User: The target is an HTH crp-type domain-containing protein from Streptomycetaceae.

Its sequence is: MSSSYVPGPPTEAPVTISRDVLRLLALVDVSTAGRRVLDQLLYLSDPETGTAEISQNEMARELGASKPTVNRGFKELRECGLAWGLEDGRYQLHPLLTGGAVSSPMAVPEIKAANPESFTEQRRARFAAQVANLSATG

The starting 85-residue minibinder is: MPVELIVYIRAEREEDGEVEDYEYSATFPDEDAAEAAVAQAEADAGEDPDDAWDYLFLLLDGALNDQIDWDNVDYFPERLEIRPA

Computed backbone of the complex, before any changes:
Amino acid sequence: MSSSYVPGPPTEAPVTISRDVLRLLALVDVSTAGRRVLDQLLYLSDPETGTAEISQNEMARELGASKPTVNRGFKELRECGLAWGLEDGRYQLHPLLTGGAVSSPMAVPEIKAANPESFTEQRRARFAAQVANLSATG
Amino acid sequence: MPVELIVYIRAEREEDGEVEDYEYSATFPDEDAAEAAVAQAEADAGEDPDDAWDYLFLLLDGALNDQIDWDNVDYFPERLEIRPA
Repeated sequence: MSSSYVPGPPTEAPVTISRDVLRLLALVDVSTAGRRVLDQLLYLSDPETGTAEISQNEMARELGASKPTVNRGFKELRECGLAWGLEDGRYQLHPLLTGGAVSSPMAVPEIKAANPESFTEQRRARFAAQVANLSATG
Repeated sequence: MPVELIVYIRAEREEDGEVEDYEYSATFPDEDAAEAAVAQAEADAGEDPDDAWDYLFLLLDGALNDQIDWDNVDYFPERLEIRPA
């Protein structure tokens, strides 16, 4: 039986994200897995470089999620431009999320926002096709 | 009449597109139980059908292959199979 937890007061410095960025995040086409990964990357991020050091194996343990689920989350963030891999379990967060902090100079990359209604239909069709193959191949 | 529910996964390396194929599986008491797990994952996913794969992967988590270099690949679920255990 799971139980709810009421957190105590915060003990660490806040991560600050502008209201404009929060509005944009509401329009970005990422799943729950992608959102959980993003939140953890923000927590882990170095404020001077905007990077987080964590492997996907470690992320799976931290989130209590499967490794494939975490991998999908990272892929979604890369595809929409919110975060991407640098090397060996090190990820750069988009400078809009970090307040401009970046590990090396770069032009500000674009962030893709999607029509949520159209994206949901595409995801449903893809899953249904994959499940339908169970009878065809099995 | 135990069966295995198998998820077939393709992992593509981000750097060069190299492909490896993997299987994850769990054993169920019978075919109806395995089919019910897939149906439950679909129901739990609600409006985001990619979440159904997440629920299926949690059921199969004990069979995950730690040899996959997760930081450097994109994974793709390919198909499901139910077969006699």

What site does it cover?

Model: The site centres on the target helix carrying Lys67, Pro68, Thr69, Asn71, Arg72, Lys75 and Arg78, a positively charged surface, and includes Gln56, Tyr91, Phe127 and Leu134. Every structure and binding effect here is a computational prediction, not a measurement.

User: Taking this binder as the parent, would p.Asp61His with p.Leu80Asn bind better or worse?

Model: Far worse, by prediction. Binder Asp61 has no steady contact, while Leu80, on strand 3, rests against target Leu134. Polar asparagine may spoil that hydrophobic pairing, but the variant has no reliable pose to check.

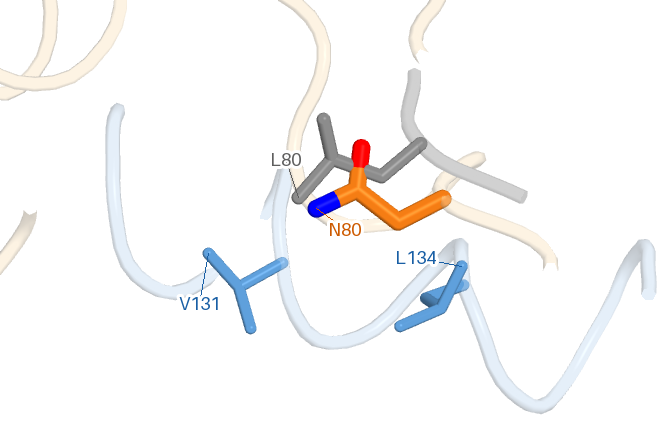
Replacement p.Leu80Asn, old side chain gray and new orange, with target Val131 and Leu134 in blue. Throughout, dashed lines are the polar contacts of just the one model drawn; the text goes by what most predictions agree on, which may be fewer bonds.

User: What is the expected outcome of p.Glu14Ile, p.Tyr55Asn, p.Leu58Glu and p.Asn65Gly?

Model: Probably improved binding, so this becomes the parent. Binder Ile14 still meets target Arg78, without glutamate's salt bridge. Binder Glu58 keeps target Ser66 but loses Ala65. Binder Gly65 grazes target Lys67, and position 55 still lacks a steady contact. An acid at 58 may suit these basic surroundings, though no replacement is isolated.

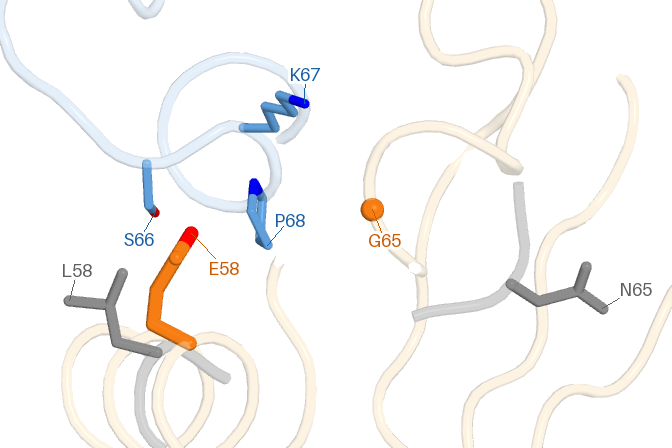
Replacements p.Leu58Glu and p.Asn65Gly, with target Ser66, Lys67 and Pro68.

User: Would p.Ile14Tyr, p.Glu35Asn, p.Asp50Tyr and p.Asp71Tyr tighten or loosen the grip?

Model: Loosen it greatly, the prediction says, leaving no dependable pose. In the parent, Asp50 pairs with target Arg72 and Arg123, and loop residue Asp71 hydrogen-bonds to target Tyr91 and the Gln56 backbone. Bulky tyrosines may disrupt these polar contacts.

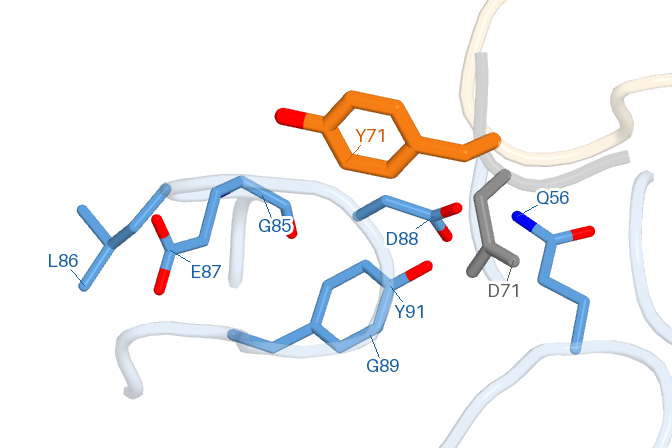
Replacement p.Asp71Tyr, with target Gln56, Asp88 and Tyr91.

User: What's the binding outcome of p.Ile14Phe, p.Asp66Asn, p.Asn72Pro and p.Glu78Tyr?

Model: A large predicted reduction, with the binder's placement uncertain. The parent's Asp66 forms a salt bridge with target Lys67, and its Asn72 hydrogen-bonds to target Asp88. Asparagine lacks the charge and proline the donor, which may contribute.

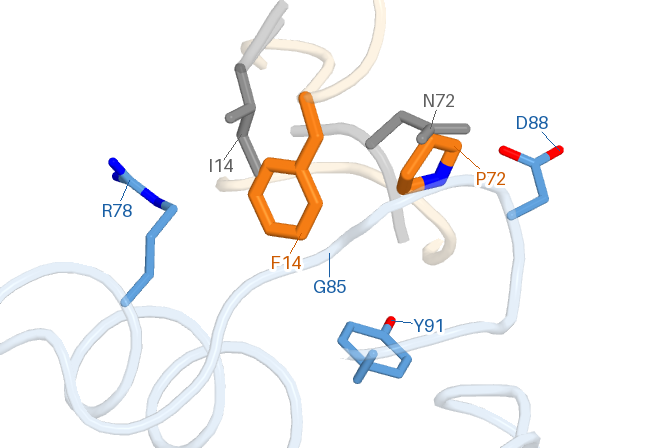
Replacements p.Ile14Phe and p.Asn72Pro, with target Arg78 and Asp88.

User: Is a variant with p.Ile14Val, p.Pro49Ile, p.Asp50Ser and p.Asp51Asn better, worse or the same?

Model: About the same, as modelled, so the parent stays. Binder Val14 still meets target Arg78, and position 49 trades target Thr120 for Arg124. Binder positions 50 and 51, on helix 2, lose their salt bridges, suggesting these are dispensable or compensated.

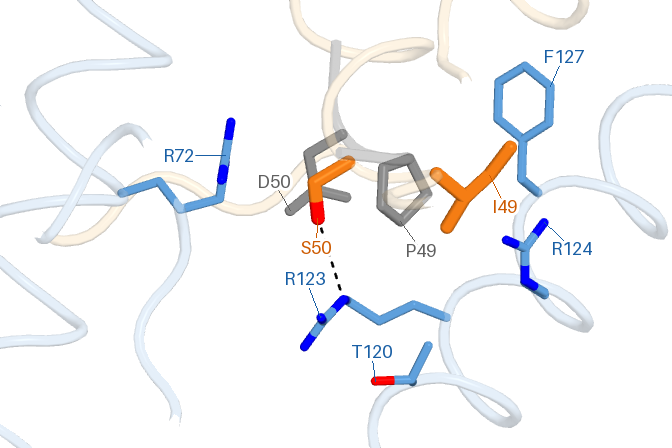
Replacements p.Asp50Ser and p.Pro49Ile, with target Arg72, Arg123 and Arg124.

User: Are p.Glu58Asp, p.Asp71Tyr, p.Asp74Ser and p.Pro77Tyr favourable together?

Model: No, strongly unfavourable in the prediction, with no trustworthy pose. Binder Asp71 again gives up its hydrogen-bonding side chain, and serine cannot reproduce binder Asp74's salt bridge to target Arg78. Either could matter.

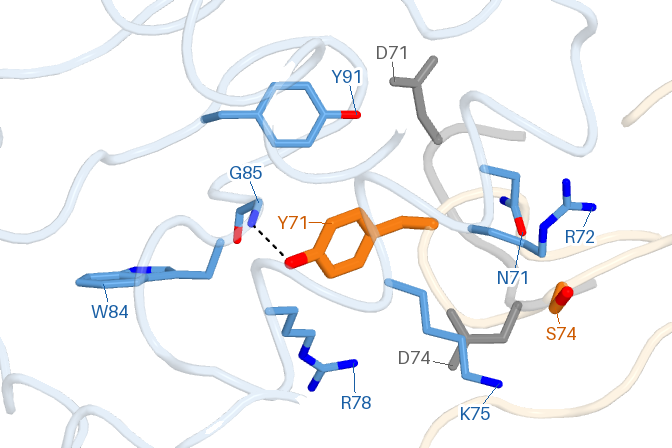
Replacements p.Asp71Tyr and p.Asp74Ser, with target Lys75, Arg78 and Tyr91.

User: Would p.Phe57Asp, p.Trp70Tyr, p.Val73Ser and p.Asp74Glu bind better or worse than the parent?

Model: Worse, as computed. Binder positions 70, 73 and 74 keep their contacts. Like phenylalanine, binder Asp57 touches target Pro68, and it adds bonds to target Thr69 and Arg72. However, binder Asp50 loses that arginine and binder Ile14 loses target Arg78. The two acids may compete for one partner.

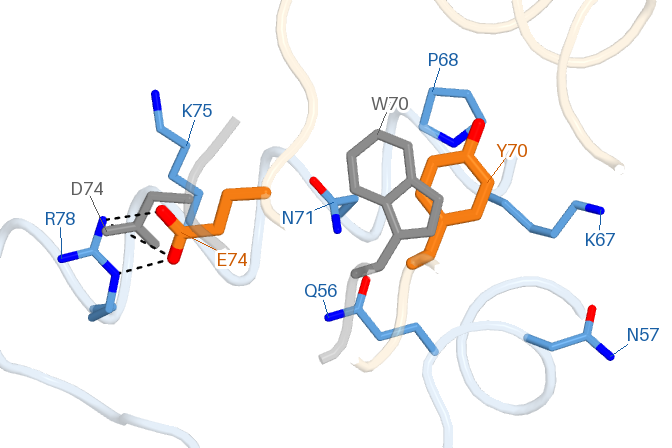
Replacements p.Trp70Tyr and p.Asp74Glu, with target Gln56, Asn71 and Arg78.

User: What outcome is expected from p.Asp74Leu and p.Leu80Val?

Model: Probably much diminished binding, and no convincing pose emerges. Leucine at binder position 74 removes the charge facing target Arg78, while valine shortens a side chain lying against target Gln130 and Leu134. This trial cannot separate the two.

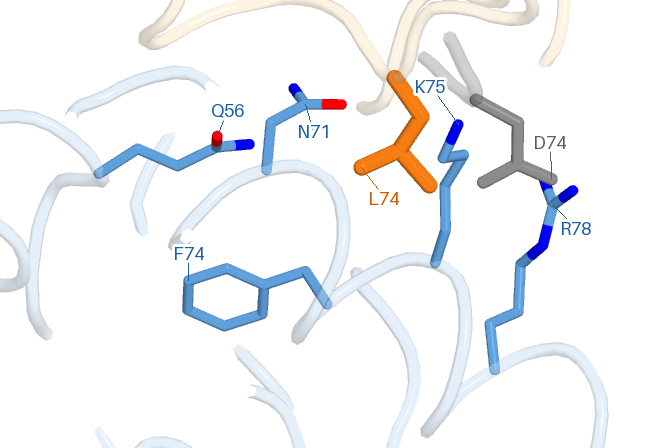
Replacement p.Asp74Leu, with target Lys75 and Arg78.

User: Would p.Asp50Glu, p.Asp66His, p.Trp70Leu and p.Arg79Tyr tighten or loosen the grip?

Model: Loosen it, by prediction, and the pose moves. Binder Leu70 keeps its backbone hydrogen bonds but loses tryptophan's packing against target Pro68 and Asn71, suggesting a broad ring fits better. Binder His66 also loses the salt bridge to target Lys67, and binder Tyr79 the contact with target Gln130.

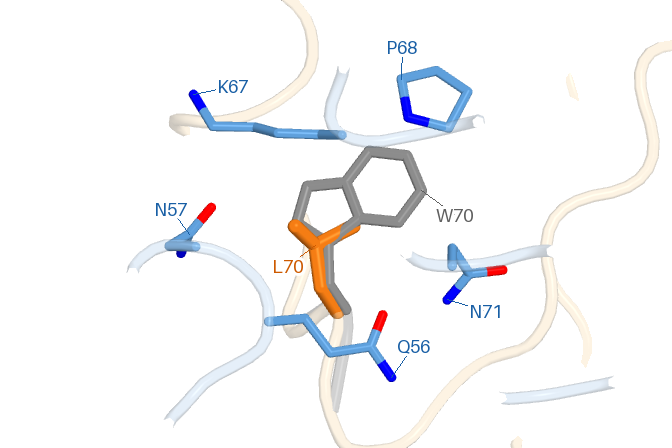
Replacement p.Trp70Leu, with target Gln56, Lys67, Pro68 and Asn71.

User: What's the outcome of p.Ile14Glu with p.Glu78Asp?

Model: A reduction in modelled binding. Binder position 14 swaps packing against target Arg78 for a salt bridge, while binder Asp78 loses faint contacts with target Arg126 and Gln130. An exposed charge pair may be worth less here than nonpolar packing.

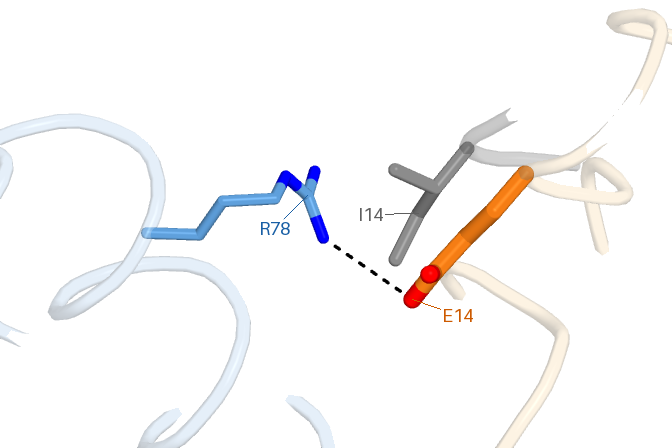
Replacement p.Ile14Glu, with target Arg78.

User: Is the variant with p.Glu31Ala, p.Asp50Leu, p.Asp51Glu and p.Leu59Glu better, worse or the same?

Model: Better, as predicted, and it becomes the parent. Binder Leu50 lies against target Arg72 and Arg123 without aspartate's salt bridges, and binder Glu51 now only brushes target Arg72. Positions 31 and 59 make no steady contact. Leucine may suit the arginines' hydrocarbon stems, though the credit belongs to the set.

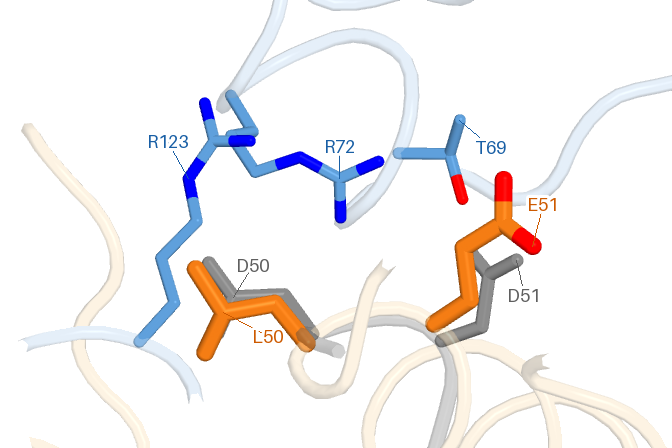
Replacements p.Asp50Leu and p.Asp51Glu, with target Thr69, Arg72 and Arg123.

User: Are p.Asp54Gly, p.Asp74Ala, p.Glu78Leu and p.Leu80Val favourable?

Model: No, they are computed to be unfavourable, and the binder shifts. Its Gly54 loses a hydrogen bond to target Thr69 and a salt bridge to target Arg72. Its Ala74 loses target Arg78, and its positions 78 and 80 release target Gln130. Any of these could contribute.

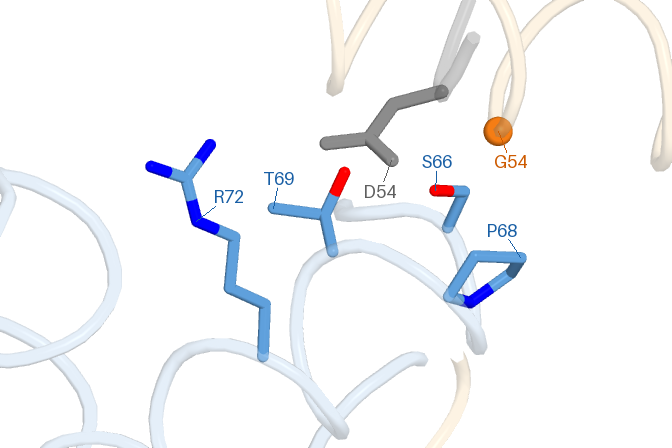
Replacement p.Asp54Gly, with target Pro68, Thr69 and Arg72.

User: Would p.Asp48Leu, p.Asp54Ile, p.Leu56Phe and p.Val73Met bind better or worse?

Model: Worse than the parent, in a shifted predicted pose. Binder Ile54 keeps target Pro68 but loses aspartate's polar bonds, and binder Leu48 gives up salt bridges to target Arg72 and Arg123. A new bridge from binder Glu51 to target Arg72 apparently cannot compensate.

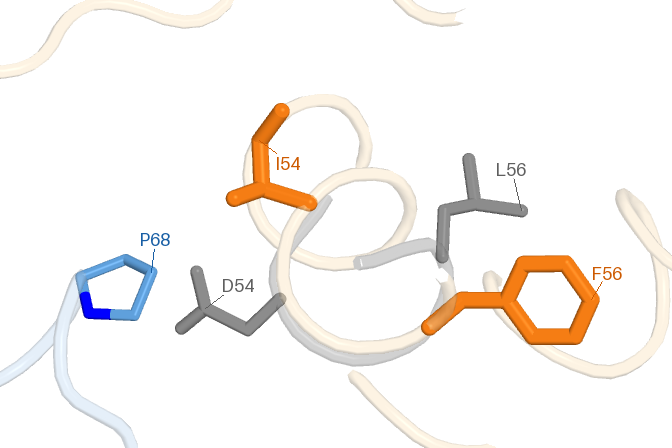
Replacements p.Asp54Ile and p.Leu56Phe, with target Pro68.

User: What is expected of p.Glu81His with p.Ile82Met?

Model: Probably greatly diminished binding. Binder Met82 still meets target Leu134, and His81 loses only a glancing contact there, which hardly explains the drop. The whole binder moves, however, losing packing against target Arg78, Arg123 and Arg124 and bringing its Glu12 near the like-charged target Asp88.

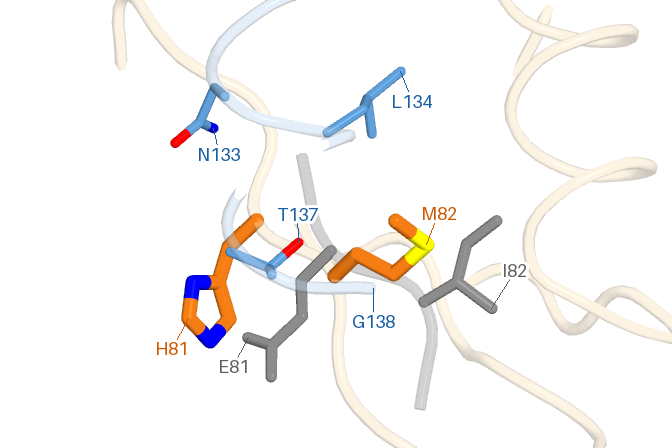
Replacements p.Ile82Met and p.Glu81His, with target Leu134 and Thr137.

User: Would p.Phe57Ser, p.Trp70Asn, p.Asp74Gln and p.Arg79Leu tighten or loosen the grip?

Model: Loosen it sharply, as modelled, with no settled pose. The parent's Phe57 and Trp70 both cover target Pro68, and small polar replacements probably leave it exposed. Binder Gln74 also lacks the charge to pair with target Arg78.

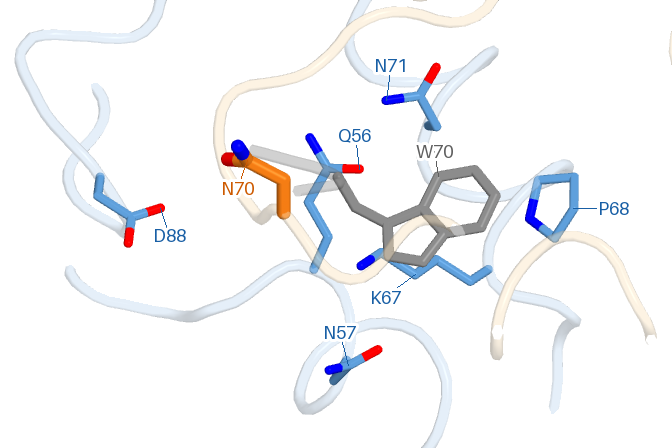
Replacement p.Trp70Asn, with target Gln56, Lys67, Pro68 and Asn71.

User: What's the binding outcome of p.Trp53Phe with p.Phe57Val?

Model: A predicted improvement, making this the parent. Binder position 53 moves from target Phe127 and Gln130 to Leu134, while binder Val57 keeps target Pro68. The pose shifts, shedding packing against target Arg123 and Arg124, and binder Glu58 gains a salt bridge to target Lys67 and a hydrogen bond to its backbone. Smaller hydrophobic side chains may let helix 2 settle more snugly.

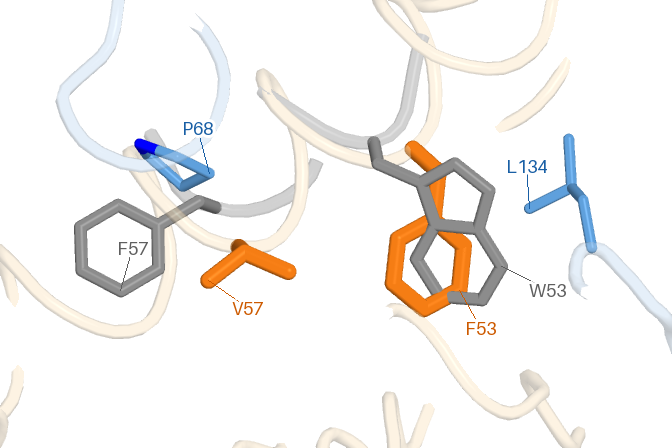
Replacements p.Trp53Phe and p.Phe57Val, with target Pro68 and Leu134.

User: Is the variant with p.Glu51Gln, p.Asp54Tyr, p.Val73Ser and p.Pro77Ser better, worse or the same?

Model: Far worse, by prediction. Binder Tyr54 meets target Ser66 instead of Pro68, Thr69 and Arg72, and in the altered pose binder Glu58 loses its hydrogen bond to target Lys67. This again suggests that position 54 favours a small acid.

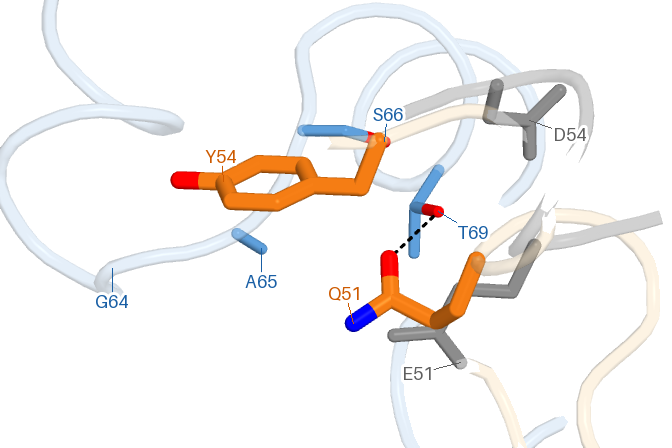
Replacements p.Asp54Tyr and p.Glu51Gln, with target Ser66 and Thr69.

User: Which design is best overall?

Model: The one carrying p.Glu14Ile, p.Glu31Ala, p.Asp50Leu, p.Asp51Glu, p.Trp53Phe, p.Tyr55Asn, p.Phe57Val, p.Leu58Glu, p.Leu59Glu and p.Asn65Gly. It is predicted to bind far better than the start, with a confidently modelled interface.

Its sequence is: MPVELIVYIRAERIEDGEVEDYEYSATFPDADAAEAAVAQAEADAGEDPLEAFDNLVEELDGALGDQIDWDNVDYFPERLEIRPA

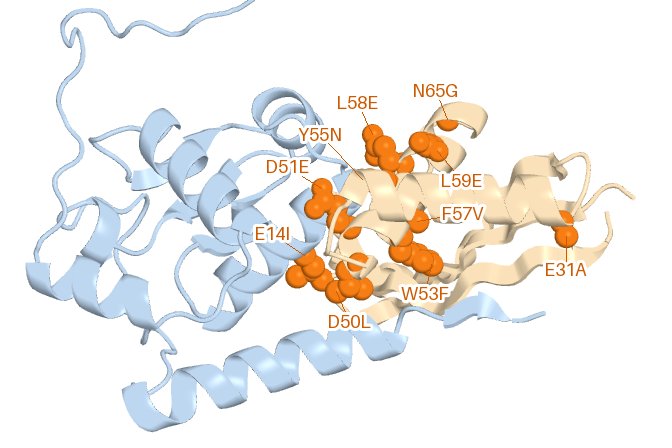
The final complex, target pale blue and binder pale orange, with changed side chains as orange spheres.

User: What does this target want from a binder?

Model: The predictions favour well-placed acids: binder Asp54 facing target Thr69 and Arg72, binder Glu58 and Asp66 at target Lys67, binder Asp71 at target Gln56 and Tyr91, and binder Asp74 at target Arg78. The backbone of binder Trp70, Val73 and Tyr75 hydrogen-bonds to target Asn71.

They also favour nonpolar packing: a broad ring at binder position 70 and valine at 57 over target Pro68, phenylalanine at 53 against target Leu134, aliphatic side chains at 14 and 50 along target arginines, and leucine at 80 near the target's C-terminal end.

They argue against removing the binder's acids at 54, 66, 71 or 74, making 57 polar, shrinking Trp70, or disturbing positions 80 to 82. Because every trial combines replacements, each single-position preference remains an inference.